The target is thiopurine S-methyltransferase from Verrucomicrobiota.

Target sequence: MQINKERDWESFYQANELSWDYGEASPGLVDFLSSSRNEIPLGRALVPGCGRGHDARALAEAGWNVLGMDIAPSSIPMAKQLATENGLEIDFQLGDFLSEKPTIQFDLIFEHTLFCAINPNKREDYIQATKNWLKPRGQYLAVNYIITEDDGEPPFSTSAEELDIKFRPFFNLVNRWVPRSFENRQDKELMNLWSLN

Starting nanobody, numbered sequentially rather than by an antibody scheme: ELQLVESGGGLVQAGGSLTVSCAASGRWFRYYTMGWSRQAPGKERELVAGISFLGKTKYADTVKGRFTISRDNAKNTLYLQMNSLKPEDTAMYYCAANVGWQGEGGYPYWGQGTQVTVSG

Here is the predicted structure of the unmutated complex.
Amino acid sequence: MQINKERDWESFYQANELSWDYGEASPGLVDFLSSSRNEIPLGRALVPGCGRGHDARALAEAGWNVLGMDIAPSSIPMAKQLATENGLEIDFQLGDFLSEKPTIQFDLIFEHTLFCAINPNKREDYIQATKNWLKPRGQYLAVNYIITEDDGEPPFSTSAEELDIKFRPFFNLVNRWVPRSFENRQDKELMNLWSLN
Amino acid sequence: ELQLVESGGGLVQAGGSLTVSCAASGRWFRYYTMGWSRQAPGKERELVAGISFLGKTKYADTVKGRFTISRDNAKNTLYLQMNSLKPEDTAMYYCAANVGWQGEGGYPYWGQGTQVTVSG
């Protein structure tokens, strides 16, 4: 029996209990954007689970044409406001990355702690969604949160081996590395860059 | 935490060869971008070579063609093969575990170093 419950993410916004939100983009993403500019051509990027848009803004500042998506209605106006305050034009849309039918496809998908937030019994759907939102030869960049045990609530446990089993049928691993992290996530994150077959 | 211990340094004649190694213990050695840096007396530490999880390498221009970085993930060991050594290569050589795609996120873990002295 699957013991994992769907988390009501909107309720956390309503309660202003955003413990996952550090007020800035992933340090790993920031470093990647500064070092990979000549190796990854700019284009359209999707940030599913964008929250208040910190990572989306970092991508936009690096020259990406960004769409942020989140399932929590309250996150969208917060993300739009922060983008406007920073002088950035970023599209933010309410949506469920897993179930929404793409009307356009992207050159890059970036996620930060989204895979670990998805109910494990929907991880196959997550892989399929990732494929559907990407252009041919599109790339999926993740800051994956890797813990060995969970309490049946997000963040859920995973491993590099599980990621390989689920992604390698459809993606080629370009690289995997330990990123710079927020202090309390040190030694708990791996970054993965996958290229769609 | 990752711990790093270098070995294999010593005195060598100019034109000679030497291999230094770095034994690692701790989580995720294979997923760090590993590197060698060196520091000569009175000089700043400089990156010499780096190697990623998938074996992509980078070298400082001053050592290209003479030095080879490699890793053995099964043994959690990093190597630097140094050929055609010059007196200018005299330095303390440090193993580092770097964060980021090519080490750009900094160096959270360092060894204590191994001395390489090239006599001319």
């Amino acid at each position: 029996m699957q013991i994992n419950k769907e988390r009501d993410w909107e309720s956390f916004y309503q309660a202003n209990e955003l413990s996952w939100d550090y007020g800035e983009a992933s340090p790993g993403l920031v470093d990647f954007l500064s070092s990979s500019r000549n190796e990854i051509p700019l284009g359209r990027a999707l940030v599913p689970g964008c929250g208040r848009g910190h990572d989306a803004r970092a991508l936009a500042e690096a020259g990406w044409n960004v769409l942020g998506m989140d399932i929590a209605p309250s996150s969208i106006p917060m993300a739009k406001q922060l983008a406007t305050e920073n002088g950035l034009e970023i599209d933010f849309q309410l949506g469920d990355f897993l179930s929404e039918k793409p009307t356009i496809q992207f050159d890059l998908i970036f996620e930060h702690t989204l895979f670990c937030a998805i109910n494990p019994n929907k991880r196959e759907d997550y892989i399929q969604a990732t494929k559907n939102w990407l252009k041919p030869r599109g790339q999926y960049l993740a800051v994956n949160y890797i813990i060995t045990e969970d309490d049946g609530e997000p963040p859920f446990s995973t491993s590099a081996e599980e990621l390989d089993i689920k992604f390698r049928p459809f993606f080629n691993l370009v690289n995997r590395w330990v990123p710079r992290s927020f202090e309390n996530r040190q030694d708990k994150e791996l970054m993965n860059l996958w290229s769609l077959n | 935490e990752l711990q790093l211990v270098e070995s294999g340094g010593g005195l060598v004649q100019a034109g000679g060869s030497l291999t230094v190694s770095c034994a690692a213990s701790g989580r995720w050695f294979r997923y760090y971008t590993m590197g060698w840096s060196r520091q000569a007396p009175g000089k700043e530490r400089e990156l010499v070579a780096g190697i990623s999880f998938l074996g992509k390498t980078k070298y400082a221009d001053t050592v290209k063609g003479r030095f080879t970085i490699s890793r053995d993930n099964a043994k959690n060991t990093l190597y630097l093969q140094m050929n055609s050594l010059k007196p200018e290569d005299t330095a303390m050589y440090y193993c580092a575990a770097n964060v980021g795609w090519q080490g750009e996120g900094g160096y959270p873990y360092w060894g204590q170093g191994t001395q390489v002295t090239v006599s001319g």

All structures and outcomes here are computed predictions, and real binding may differ.

## Design 1: L54Q

The L54Q swap replaces a CDR2 leucine that only grazes target L173, V174 and N175. Predicted binding is much weaker than for the start, which remains the current lead. The variant cannot be placed reliably on the target. A polar amide may suit this spot poorly, though such light contacts hardly explain so large a loss.

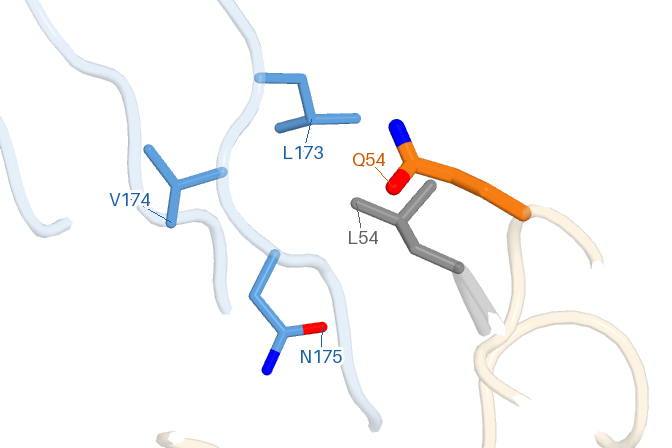
L54Q beside target L173, V174 and N175, with the old side chain gray, the new one orange and target residues blue. Throughout, dashed lines are the polar contacts of just the one model drawn; the text follows the consensus of the predictions, so the two can differ.

## Design 2: L54V

L54V shortens the same leucine, at the fringe of target L173 to N175. The modelled interface improves, making this the current lead. V54 brushes only target N175, while binder F53 gains contact with target W177. Binder Y32 loses its hydrogen bond to target D187, and binder E1 comes near that like charge. A compact, nonpolar side chain may let CDR2 settle better against the target.

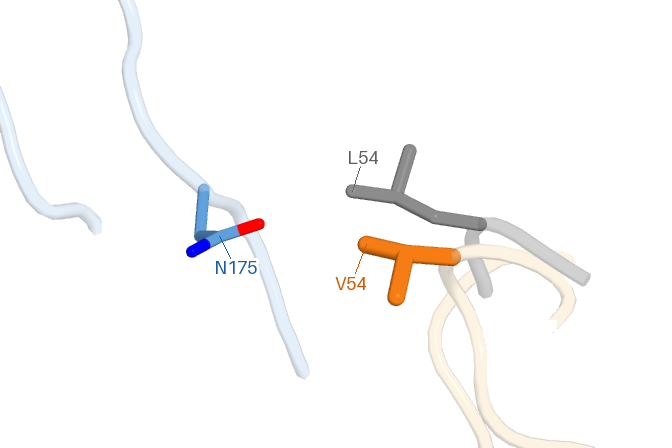
L54V near target N175, with the old binder laid onto the new pose.

## Design 3: Y31T

In CDR1, Y31T removes a ring that lies against target R176, W177 and L190, at a position whose backbone hydrogen-bonds to that of target V178. The modelled interface deteriorates sharply relative to the current lead, and no dependable pose emerges. Threonine could in principle make the same backbone bond, so the likely cause is the loss of the ring's broad packing surface.

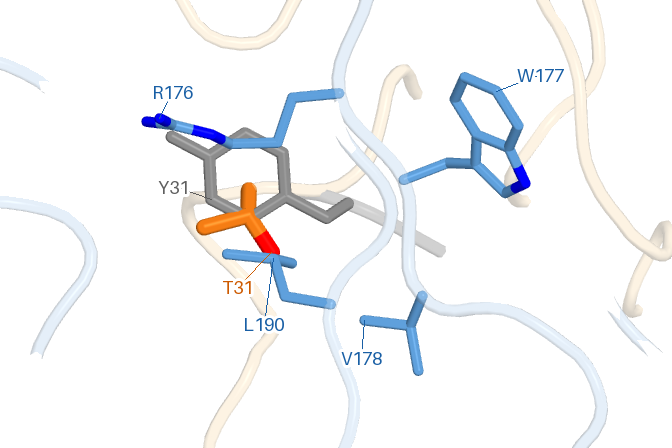
Y31T with target R176, W177, V178 and L190.

## Design 4: W28N

W28N puts a small amide in place of the CDR1 tryptophan nestled among target I146, V178, D187, K188, E189 and L190. Predicted binding is weaker, so the lead keeps W28. N28 hydrogen-bonds to the backbone of target D187 but retains packing only with L190. Binder Y32 regains its bond to D187, whereas binder R27 loses its own and binder F53 leaves target W177. The new polar contacts apparently cannot repay the lost nonpolar surface.

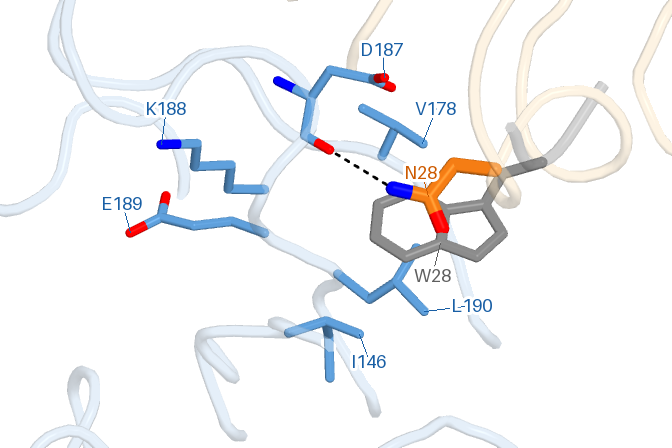
W28N among target I146, V178 and D187 to L190.

## Design 5: G105K

G105K adds a long, positive side chain to a CDR3 glycine in faint contact with target D31 and R180. Predicted binding is far weaker than for the current lead, and the nanobody's placement becomes uncertain. Lysine might crowd the site, repel target R180 or disturb a loop shape that needs glycine; the contacts do not say which.

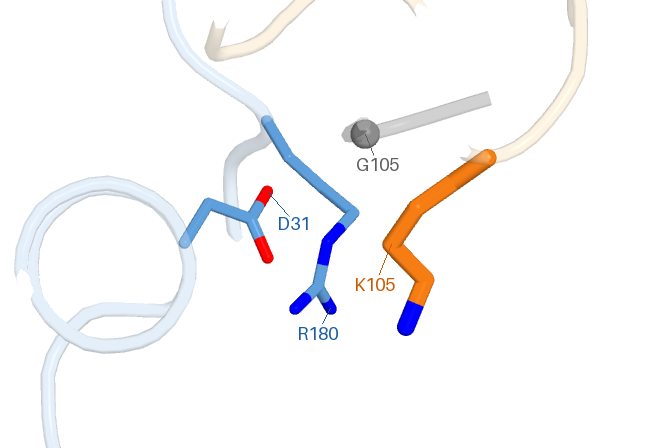
G105K near target D31 and R180, with the variant laid onto the earlier design's pose.

## Design 6: Y31Q

Y31Q substitutes a flexible amide for the CDR1 tyrosine that rests on target R176, W177 and L190 and pairs with the backbone of target V178. The result is a severe deterioration of the modelled interface, with no trustworthy pose. Glutamine reaches farther than threonine yet also fails, which suggests that the flat aromatic ring is what matters.

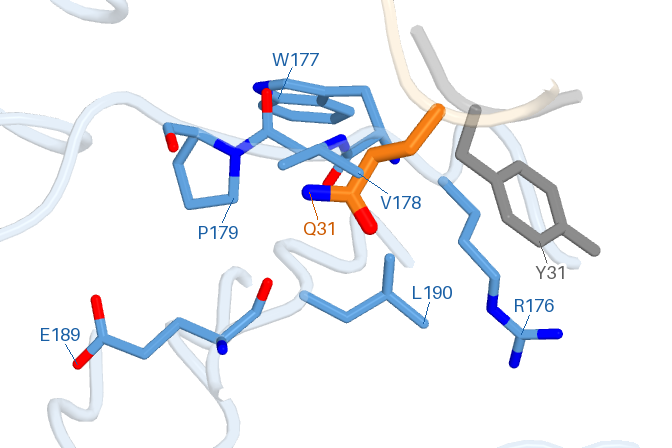
Y31Q laid onto the earlier design's pose, with target R176 to P179, E189 and L190.

## Design 7: F53L

F53L exchanges the CDR2 phenylalanine, which leans on target N175 and W177, for leucine. Predicted binding is stronger, and the swap joins L54V in the current lead. L53 keeps the W177 contact and gives up N175, while binder Y109 in CDR3 gains a hydrogen bond to target Q186. A smaller hydrophobic group seems sufficient here and may let the other loops seat better.

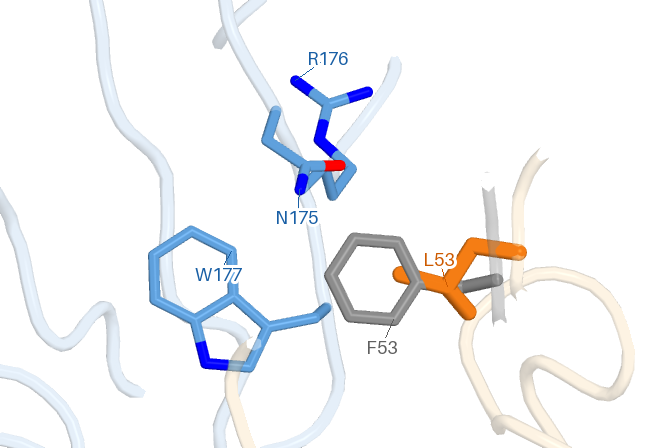
F53L beside target N175, R176 and W177.

## Design 8: W28R

W28R brings a positive charge to the CDR1 position where tryptophan covers target I146, V178 and D187 to L190. Against the current lead, predicted binding is much weaker. No convincing bound arrangement is found. Although target D187 and E189 are acidic, the site probably depends more on a broad ring covering the nonpolar I146, V178 and L190 than on charge pairing.

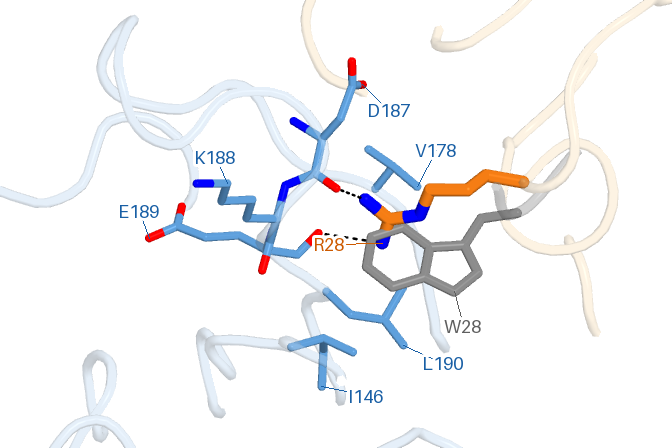
W28R with target I146, V178 and D187 to L190.

## Design 9: L53G/G100A

L53G/G100A removes the CDR2 side chain touching target W177 and adds a methyl group to the CDR3 glycine that pairs backbone to backbone with target V178. The modelled interface deteriorates greatly, and neither swap is kept. The pose is too uncertain to show new contacts. Lost packing at binder position 53 and crowding at 100 are both plausible, but this design cannot separate them.

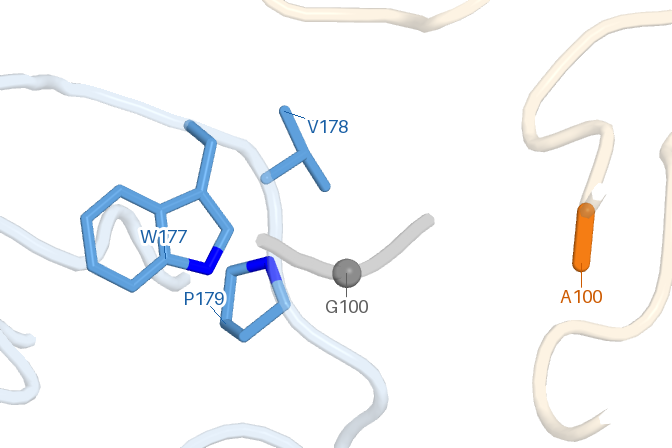
G100A near target W177, V178 and P179, with the variant laid onto the earlier design's pose.

## Design 10: N98G/P108R

N98G/P108R changes two CDR3 residues: N98 has no consistent target contact, and P108 just reaches target Q186. The modelled interface improves, and both swaps enter the current lead. G98 still makes no lasting contact, while R108 lies against target R180 despite their shared charge. Binder W101 gains contact with target E39, binder E104 moves its hydrogen bond from target S35 to S36, and binder Y109 loses its bond to Q186. Arginines can stack, and the loop may also have relaxed, but neither swap can be credited alone.

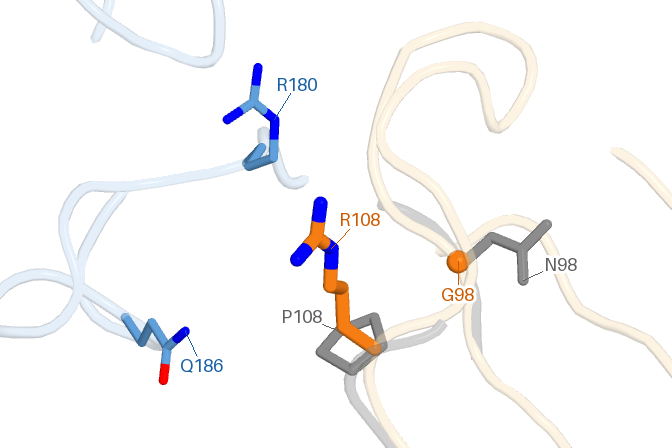
N98G/P108R with target R180 and Q186.

## Design 11: R27I

R27I places a branched hydrophobic residue in CDR1, where arginine hydrogen-bonds to the backbone of target I146 and D187. Predicted binding becomes far weaker, leaving the lead unchanged. I27 finds no stable contact, and binder E1 loses its backbone bond to D187. The contacts of binder W101 with target E39 and binder E104 with target S36 also disappear. Arginine's reach and hydrogen-bond donors probably tether this edge of the interface, and isoleucine's side chain offers neither.

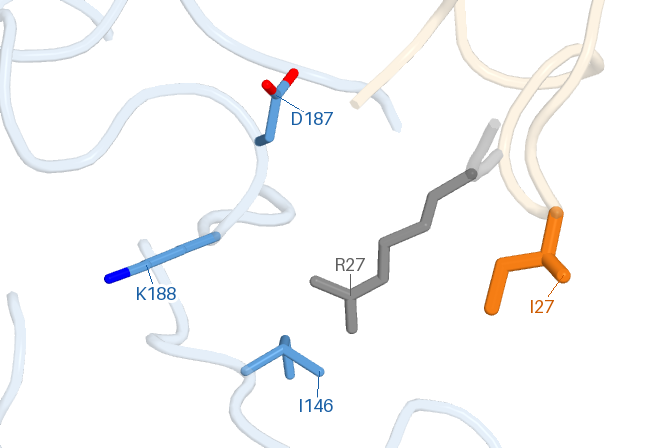
R27I near target I146, D187 and K188.

## Design 12: G100N

G100N gives a side chain to the CDR3 glycine whose backbone bonds to that of target V178. Compared with the current lead, the modelled interface deteriorates markedly. N100 touches target D31 and the V178 bond is gone, while binder V99 forms a backbone bond with target R180. Binder W101 loses target E39, and binder E104 loses target D31 and S36. The close approach to the target strand likely leaves little room for a side chain, forcing the loop to shift.

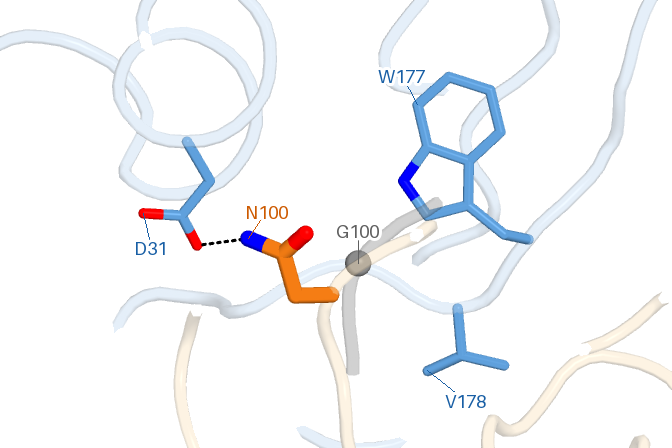
G100N with target D31, W177 and V178.

## Design 13: V99G

V99G strips the side chain from a CDR3 valine seated against target V178, P179 and R180. This gives much weaker predicted binding, and the lead retains valine. G99 only skims those residues. Binder Y32 regains its bond to target D187, but binder W28, W101 and E104 lose their contacts with target D187, E39 and S36, respectively. Valine probably both fills space and stiffens a stretch that otherwise becomes a run of glycines.

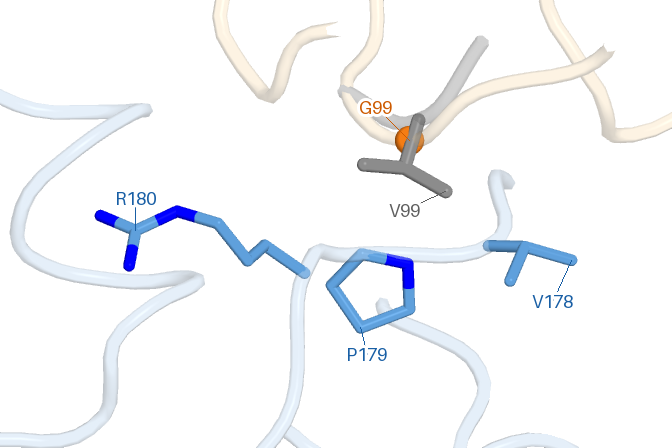
V99G against target V178, P179 and R180.

## Design 14: W28N/V99A

W28N/V99A shrinks both the CDR1 tryptophan on target I146, V178 and D187 to L190 and the CDR3 valine on target V178 to R180. Predicted binding is far weaker than for the current lead, with no reliable placement. W28N alone did less harm, so thinning the packing around target V178 from both loops may compound the loss. That comparison is loose, because the single swap was made in an earlier lead.

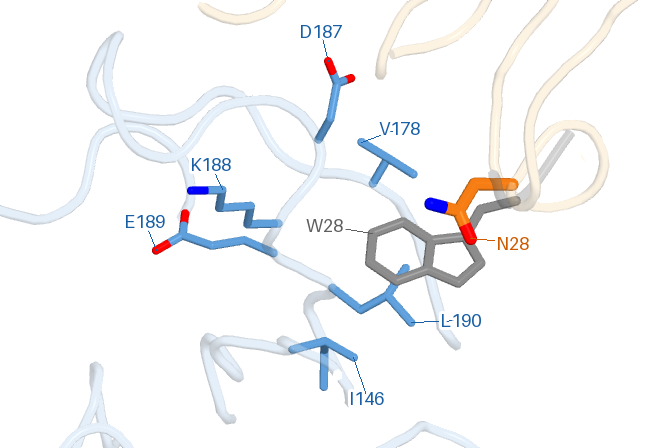
W28N laid onto the earlier design's pose, among target I146, V178 and D187 to L190.

## Design 15: W28Y/V99N

W28Y/V99N sets a smaller ring where the CDR1 tryptophan meets target I146, V178 and D187 to L190, and an amide where the CDR3 valine meets target V178 to R180. The modelled interface deteriorates badly, and the current lead stands. Y28 keeps only target L190. N99 touches target P179 and R180 and hydrogen-bonds to the P179 backbone, but loses V178. Binder R108 gains contact with target Q186, while binder E1 and R27 lose their hydrogen bonds to the target. Reduced nonpolar cover around V178 is a likely cause, though each swap's share is unknown.

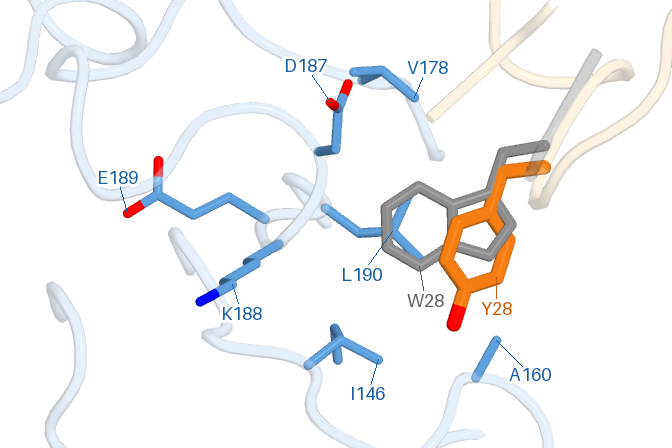
W28Y with target I146, A160, V178 and D187 to L190.

## The resulting nanobody

The best design overall carries F53L/L54V/N98G/P108R. Its predicted binding is much stronger than that of the start, and its interface is modelled with confidence.

Its sequence: ELQLVESGGGLVQAGGSLTVSCAASGRWFRYYTMGWSRQAPGKERELVAGISLVGKTKYADTVKGRFTISRDNAKNTLYLQMNSLKPEDTAMYYCAAGVGWQGEGGYRYWGQGTQVTVSG

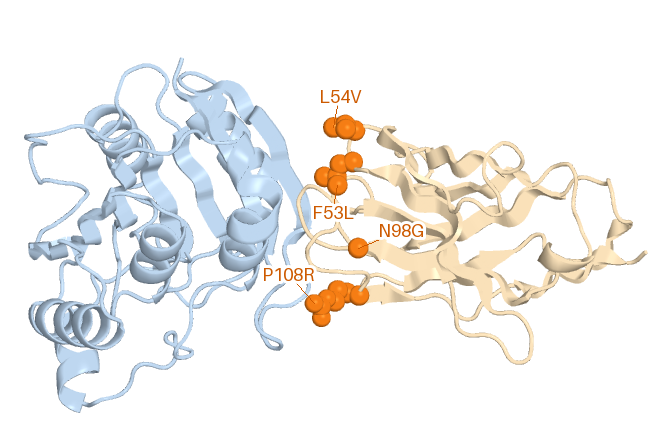
The whole final complex, with the target pale blue, the binder pale orange and the side chains that differ from the start as orange spheres.

## What this target wants

The predictions favor a binder that pairs with the backbone of target V178, through binder positions 31 and 100, and surrounds it with nonpolar packing. In CDR1 that means tryptophan at 28, tyrosine at 31, and arginine at 27 to reach the backbone of target I146 and D187. In CDR3 it means valine at 99 and glycine at 100 and 105.

Modest aliphatic residues are favored in CDR2, with leucine at 53 and valine at 54, and binder G98 and R108 are supported as a pair. Binder W101, Q102 and E104 engage the target's helical residues between D31 and E39, and binder Y109 bonds to target D187, but none of these was varied.

The predictions argue against trading the rings at binder positions 28 and 31 for polar or charged groups, removing the side chain at 99, or introducing isoleucine at 27, glutamine at 54, asparagine at 100 or lysine at 105. Wherever packing around target V178 is given up in these designs, new hydrogen bonds fail to make up for it.